# A minibinder against a phage tail protein

The surface that the binder covered on its target, a phage tail protein from an unclassified Sporosarcina, ran along one face of a helix and onto the neighbouring loop and strand residues. It mixed hydrophobic side chains with polar and positively charged ones. The binder, a 70-residue miniprotein, met it with three strands and a loop.

Target sequence: MSKTHDFMDKQLHLIYQGLTTFGLPVYEDEIAPDEEKSLLDDYHCLVYETGPMSKNRDMKTVSQVLTVYYYCENRDDIDKRTIDIVDALDGVPRLEFIRTQKQRLQKKDTDQFVDRVILTFARVIPYGKC

Starting binder sequence: GLRLKYPKNVIIFRKKIGDRVQFTFAKEDDDFNLYIATFIIDATGKTEDEIYAELEEKLKNSEFAKKVFN

A model of the two together, with the target as the first chain:
Amino acid sequence: MSKTHDFMDKQLHLIYQGLTTFGLPVYEDEIAPDEEKSLLDDYHCLVYETGPMSKNRDMKTVSQVLTVYYYCENRDDIDKRTIDIVDALDGVPRLEFIRTQKQRLQKKDTDQFVDRVILTFARVIPYGKC
Amino acid sequence: GLRLKYPKNVIIFRKKIGDRVQFTFAKEDDDFNLYIATFIIDATGKTEDEIYAELEEKLKNSEFAKKVFN
């Protein structure tokens, strides 16, 4: 396994571990269909996924989008939780916080809503001849 | 609080697992190696100072500290 592949695996592991510090279910890519049933009473979890890569101008590195989704309902501390998530991931090597976006999603066939925060990070991954 | 002696940019995650607390340390060296260490401490009946004292002892004696804190 190359050093780059090893770094990428370990970095994702650290991202996952940082997210688990909140005591919430953490899912990669999507909430498993059978797991979503357990969320019916309190939709409260984290999901993370990797996205596209783009070339950086400087050293031989790419930036890969890492998206974290924070789902919650009936909370008035969403901005504080958002900062806590940013802080939890701040120490992960070569992971840079970019932006957040808030959404309100309607639960199917109800007048109830789930709040979703989309947190966008960049994984700065070195590559090259060294 | 207890002050741990460790290099800058060492990541510390703290996670409660029942009566235990898990700490995770991570550090990148100059050669793109990423070192990770995890320690679990029984927090039952302990103060914060006692928990961090135990953590410091475990860290001091670890392979992670040999590679990172020298």

The structures and binding outcomes described here were all predicted by computation, not measured. Each trial altered the parent sequence, meaning the best design up to that point, and was judged against it.

## The strands over target L14

In trial 1, T24S/I36F was predicted to weaken binding greatly. Binder T24, on the second strand, had only grazed target L14 and Q17, while binder I36, on the third, had rested against target K10 and L14. The variant could not be placed reliably on the target. An aromatic ring may have been too bulky against the helix, but the two changes were not tested separately.

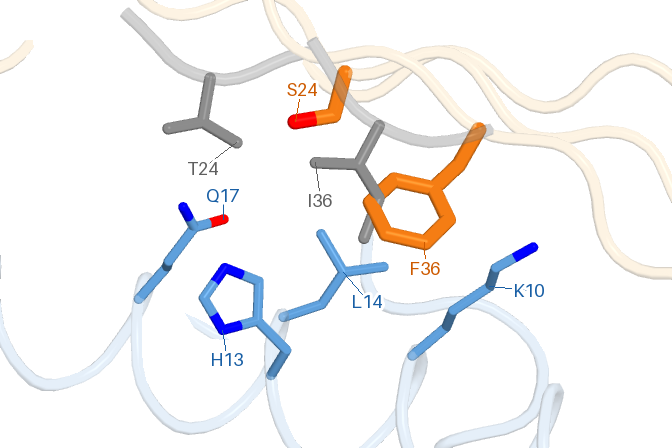
T24S/I36F near target K10, H13, L14 and Q17, with old side chains in gray, new ones in orange and target residues in blue. Throughout, dashed lines are the polar contacts of just the one model drawn; some don't hold up in repeat predictions, and the text doesn't count them.

Trial 2, L34N, underperformed badly in silico. On the binder's third strand, L34 had touched target F7, K10, L14 and P93 and made a backbone hydrogen bond to K10. No dependable complex emerged with asparagine, probably because a polar amide was a poor substitute for leucine on this largely hydrophobic patch.

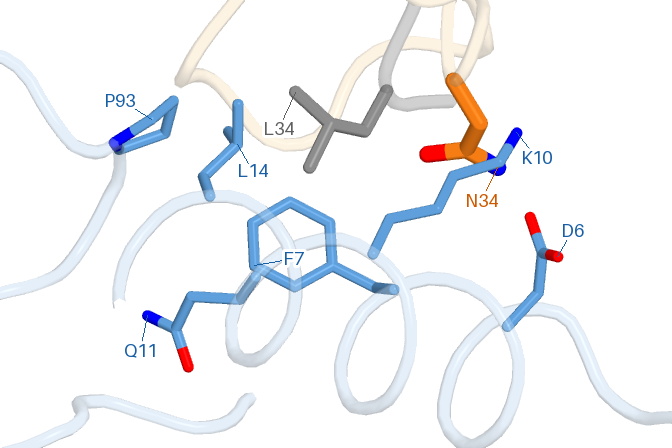
L34N laid onto the parent's pose, with target F7, K10, Q11, L14 and P93.

The change in trial 3, A26I, was expected to hurt. Binder A26, on the second strand, had lain against target L14, and with isoleucine the binding arrangement became uncertain. A larger, branched side chain may have held the strand away from the helix.

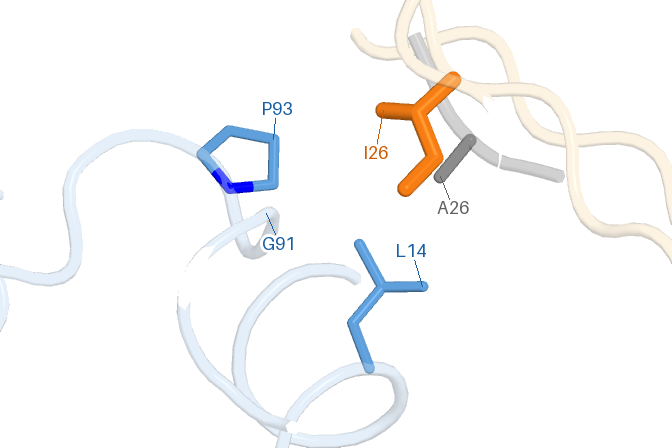
A26I beside target L14, G91 and P93.

## The flanks at target R94 and T20, and the surface between

In trial 4, E28M left predicted binding about the same and was not kept. Binder E28, on the second strand, had touched target F7 and R94 and formed a salt bridge with the arginine. Methionine lost the bridge but still touched both residues and also reached target P93. Elsewhere, binder Q22 gained a hydrogen bond to target Q17, and binder F32 met target F7. The added contacts may have offset the lost charge pair.

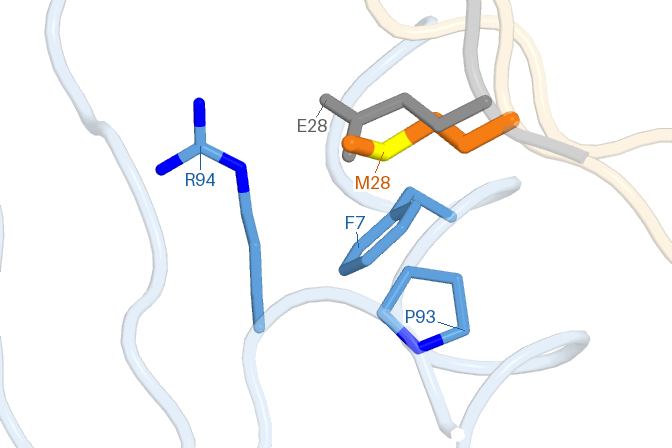
E28M with target F7, P93 and R94.

K15Y, in trial 5, underperformed the parent sequence in silico. Binder K15, on the first strand, had hydrogen-bonded to target T20 and lain against both T20 and T21. The tyrosine variant had no trustworthy placement, which suggested that a large, rigid ring fitted poorly beside these threonines.

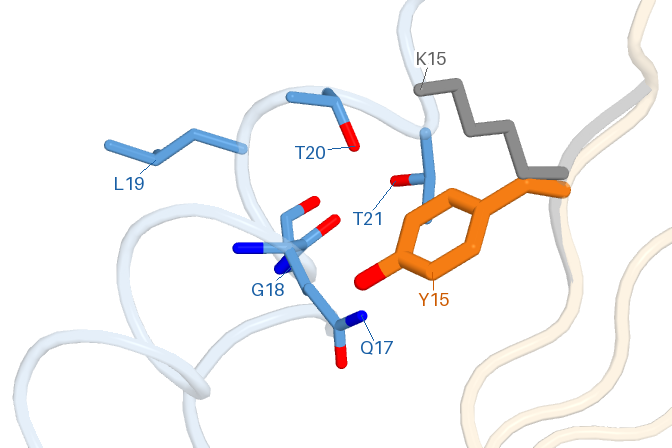
K15Y superimposed on the parent's pose, near target Q17, G18, T20 and T21.

Trial 6 tested A26F/L34Y, which was predicted to weaken binding severely. Both original binder residues had contacted target L14, with the leucine also covering target F7, K10 and P93. The variant found no clear docking position. Two aromatic rings may have crowded the same patch, although their separate effects were unknown.

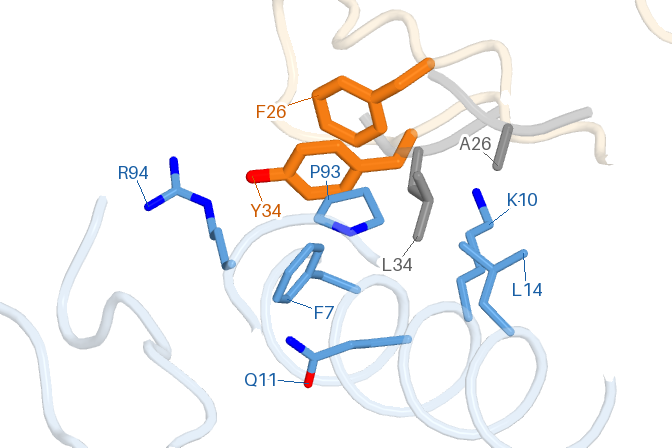
A26F/L34Y among target F7, K10, L14, P93 and R94.

In trial 7, I11Q/K15N was expected to hurt binding. Binder I11, on the first strand, had sat against target G91, V92 and P93, and binder K15 against target T20 and T21. The new complex was too uncertain for its contacts to be read. Glutamine may have been too polar for that nonpolar stretch, but the asparagine could also have been responsible.

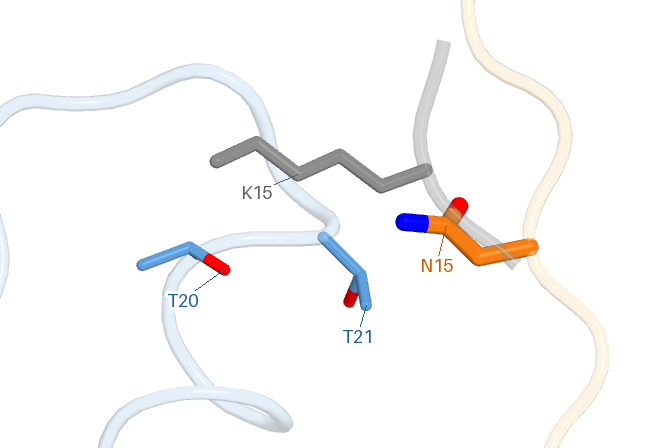
K15N next to target T20 and T21.

Trial 8, I11V/N33D, outperformed the parent sequence in silico. The shorter valine still touched target G91 but no longer reached V92 or P93. On the binder's third strand, N33 had scarcely met target K3, whereas D33 formed a salt bridge with it. Binder Q22 gained a hydrogen bond to target Q17, binder F32 reached target F7, and binder E28 shifted from target F7 to P93. The new charge pair was a plausible contributor, though neither change was isolated. Both were carried forward in the new parent sequence.

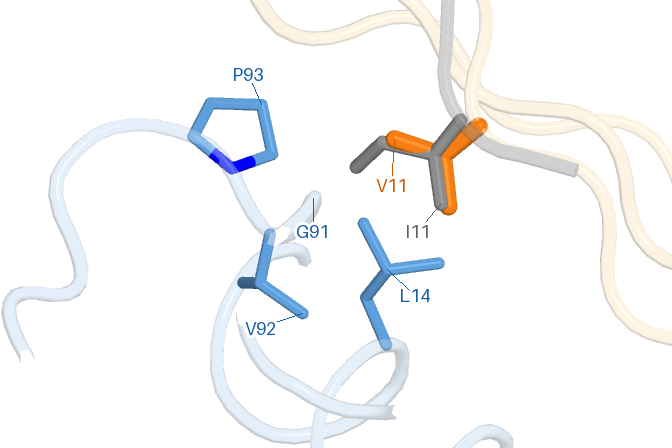
I11V with target L14, G91, V92 and P93.

A large weakening of binding was predicted for E28K in trial 9. Binder E28 had lain against target P93 and R94, pairing with the arginine's charge, and the lysine variant gave no credible complex. Since neutral methionine had been tolerated here in the earlier parent sequence, repulsion from target R94 seemed a likelier cause than loss of the salt bridge alone.

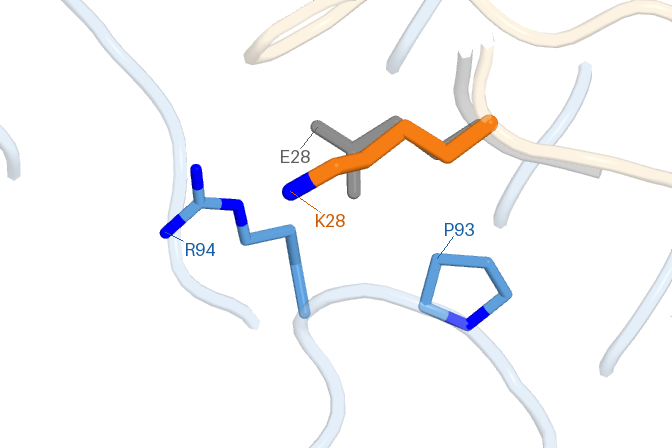
E28K beside target P93 and R94.

## The helix face from target L14 to T21

In trial 10, Q22R underperformed in silico. Binder Q22, on the second strand, had hydrogen-bonded to target Q17. Arginine instead leaned on Q17 and bonded to target T20. New hydrogen bonds also linked binder K15 to the backbone of target T20, and binder T24 to target Q17. These contacts did not explain the poorer result.

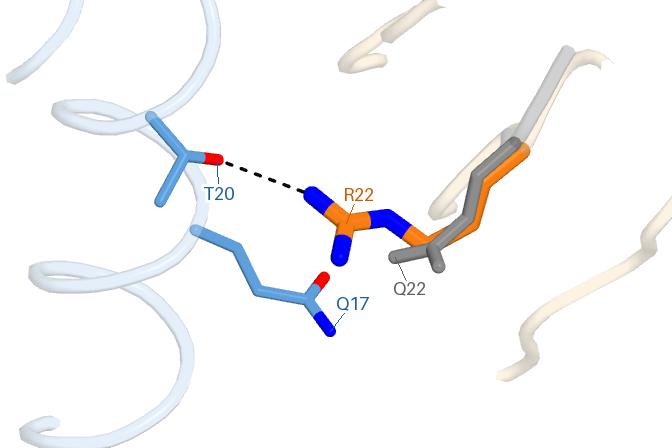
Q22R with target Q17 and T20.

F13M/E28Q, tested in trial 11, was expected to hurt considerably. The ring of binder F13, on the first strand, had covered target L14, Q17, G18 and T21, while binder E28 had paired with target R94. No reliable bound structure was obtained. A glycine such as target G18 leaves a hollow on a helix, which a flat ring may have filled better than flexible methionine. The binder lost a negative charge at the same time, however, so the blame could not be assigned.

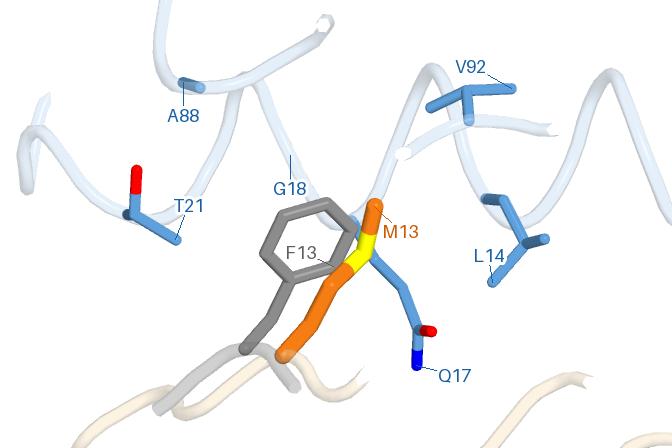
F13M among target L14, Q17, G18, T21, A88 and V92.

In trial 12, A26G was predicted to strengthen binding. Binder A26 had pressed on target L14, and glycine hardly reached it, but binder V11 and L34 both gained contact with that leucine. Removing the methyl group may have let the sheet settle around target L14, a reading consistent with the poor results of the variants carrying isoleucine or phenylalanine here. Although glycine usually destabilizes a strand, the extra room apparently mattered more. A26G joined the parent sequence.

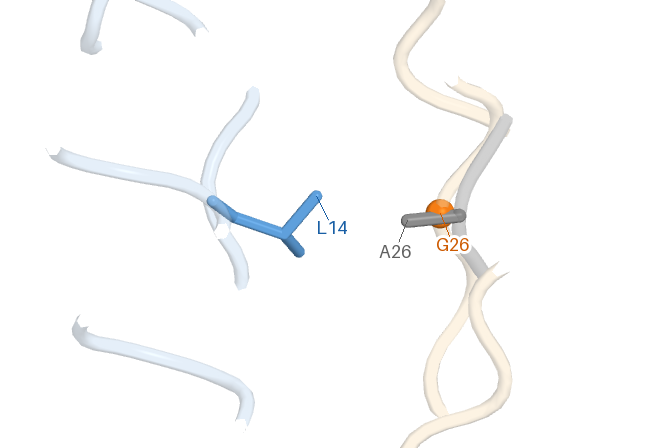
A26G opposite target L14.

Trial 13 introduced K15T, which was expected to help. In the parent sequence, binder K15 had hydrogen-bonded to target Q17 and T20 and rested on T20. Threonine preserved the interactions with T20 and gave up the bond to Q17, so the contacts alone did not account for the gain. Compact and well suited to strands, threonine may have held target T20 at less cost in flexibility than lysine. The change was kept.

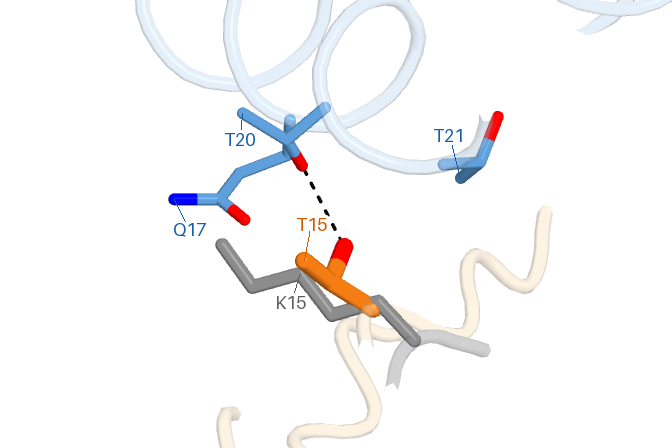
K15T near target Q17, T20 and T21.

## The binder loop and the neighbouring strands

In trial 14, F32P underperformed by a wide margin in silico. From the binder's loop, F32 had reached into a pocket formed by target F7, T61, R94, V124 and P126. With proline, the binder's position was poorly defined. Proline probably left the pocket unfilled, and its constrained backbone may also have distorted the loop.

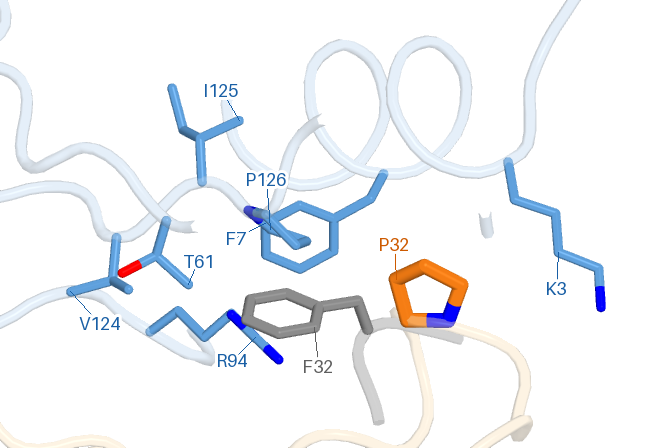
F32P with target F7, T61, R94, V124 and P126.

Trial 15, L34E/I36D, was predicted to weaken binding sharply. Binder L34 had contacted target F7, K10, Q11 and P93, and binder I36 had contacted target K10, H13 and L14. The variant yielded no convincing complex. Even with the positive charge of target K10 nearby, stripping water from two carboxylates was likely too costly. This agreed with L34N, though it did not isolate the effect at binder position 36.

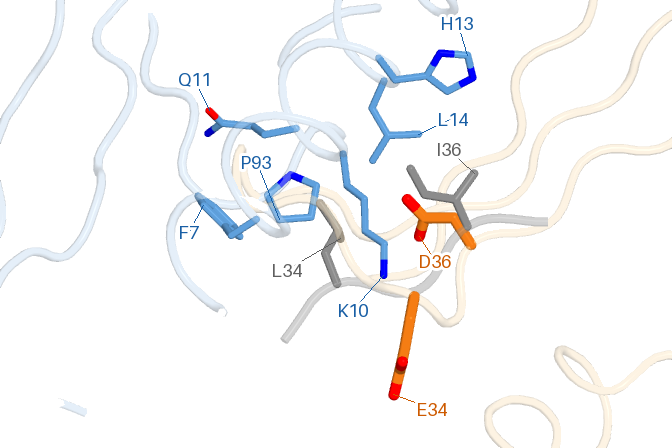
L34E/I36D overlaid on the parent's pose, with target F7, K10, Q11, H13, L14 and P93.

The pair F13Y/T15K, in trial 16, was expected to hurt. Tyrosine retained the binder's contacts with target L14, Q17, G18, T21 and A88 and added a hydrogen bond to the A88 backbone, but lost touch with target V92. The restored lysine bonded to target Q17 and T20 without threonine's close fit against T20. Because T15K undid an earlier gain, the tyrosine could not be judged on its own.

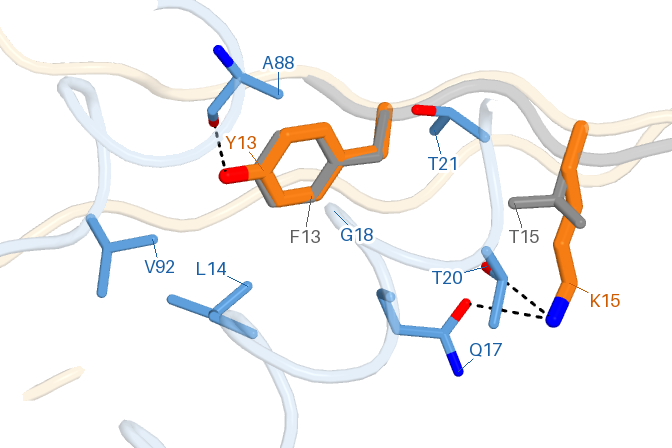
F13Y/T15K along target L14, Q17, G18, T20, T21, A88 and V92.

In trial 17, D31Y underperformed heavily in silico. Binder D31, in the loop, had formed a salt bridge with target R94, whereas tyrosine made a backbone hydrogen bond to target K3. Binder F32 also lost contact with target T61 and V124, and binder F13 with target A88. The charge pair may therefore have helped to seat aromatic residues elsewhere in the interface.

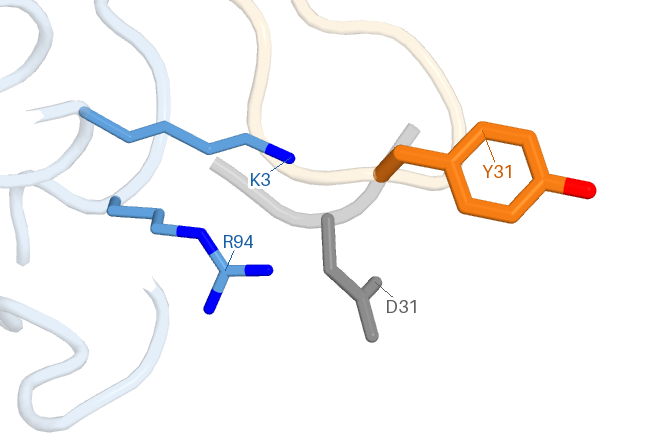
D31Y with target K3 and R94.

Weaker binding was predicted for F32V in trial 18. Valine still touched target R94 and P126 but fell short of target F7, T61 and V124, which binder F32 had reached. It was hydrophobic but apparently too small to span the pocket.

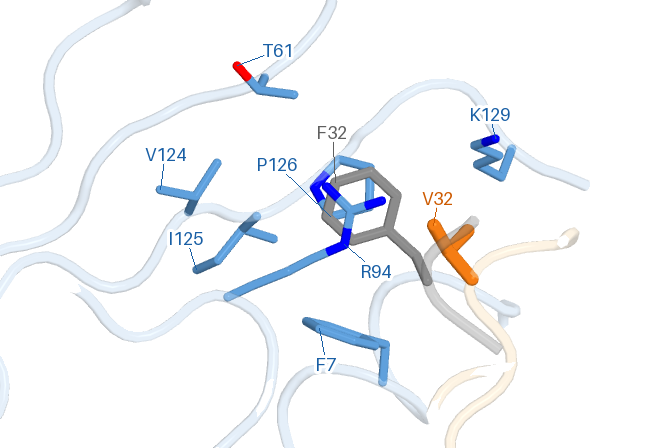
F32V among target F7, T61, R94, V124 and P126.

In trial 19, F32D was expected to hurt greatly. Aspartate formed a salt bridge with target R94 but lost all the nonpolar contacts of binder F32. The milder result with valine suggested that even partial hydrophobic filling of this pocket was worth more than a charge pair.

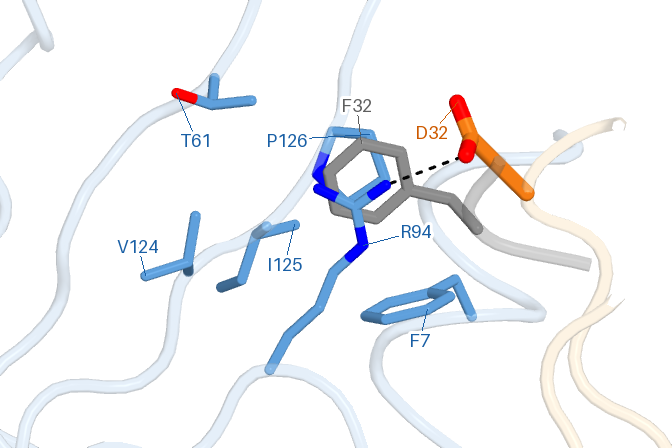
F32D near target F7, T61, R94, V124 and P126.

## The interface as a whole

The best design was the one from trial 13. It carried I11V/K15T/A26G/N33D and far outperformed the starting design in silico. Its interface was modelled with confidence, although the salt bridge between binder D33 and target K3, seen in trial 8, was no longer among its contacts.

Final binder sequence: GLRLKYPKNVVIFRTKIGDRVQFTFGKEDDDFDLYIATFIIDATGKTEDEIYAELEEKLKNSEFAKKVFN

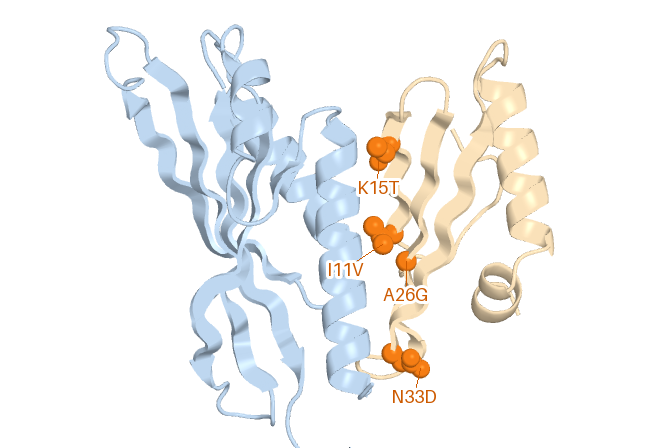
The whole final complex, with the target in pale blue, the binder in pale orange and the side chains that differ from the start as orange spheres.

The predictions favored a binder with a hydrophobic face fitted closely to the target helix. That face had F13 over target G18, L34 against target F7 and P93, and V11 and I36 beside target L14. Of these, only binder L34 was changed alone, so the evidence for the others was less direct. Binder position 26 did best with glycine, and position 15 with a compact threonine bonded to target T20. Glutamine at binder position 22, bonded to target Q17, was preferred to arginine.

Around target R94, the predictions favored a phenylalanine at binder position 32 to fill the pocket, an aspartate at position 31 to pair with the arginine, and glutamate or methionine at position 28. They argued against added bulk over target L14, a polar side chain at binder position 34, a small or charged one at position 32, and a positive charge at position 28.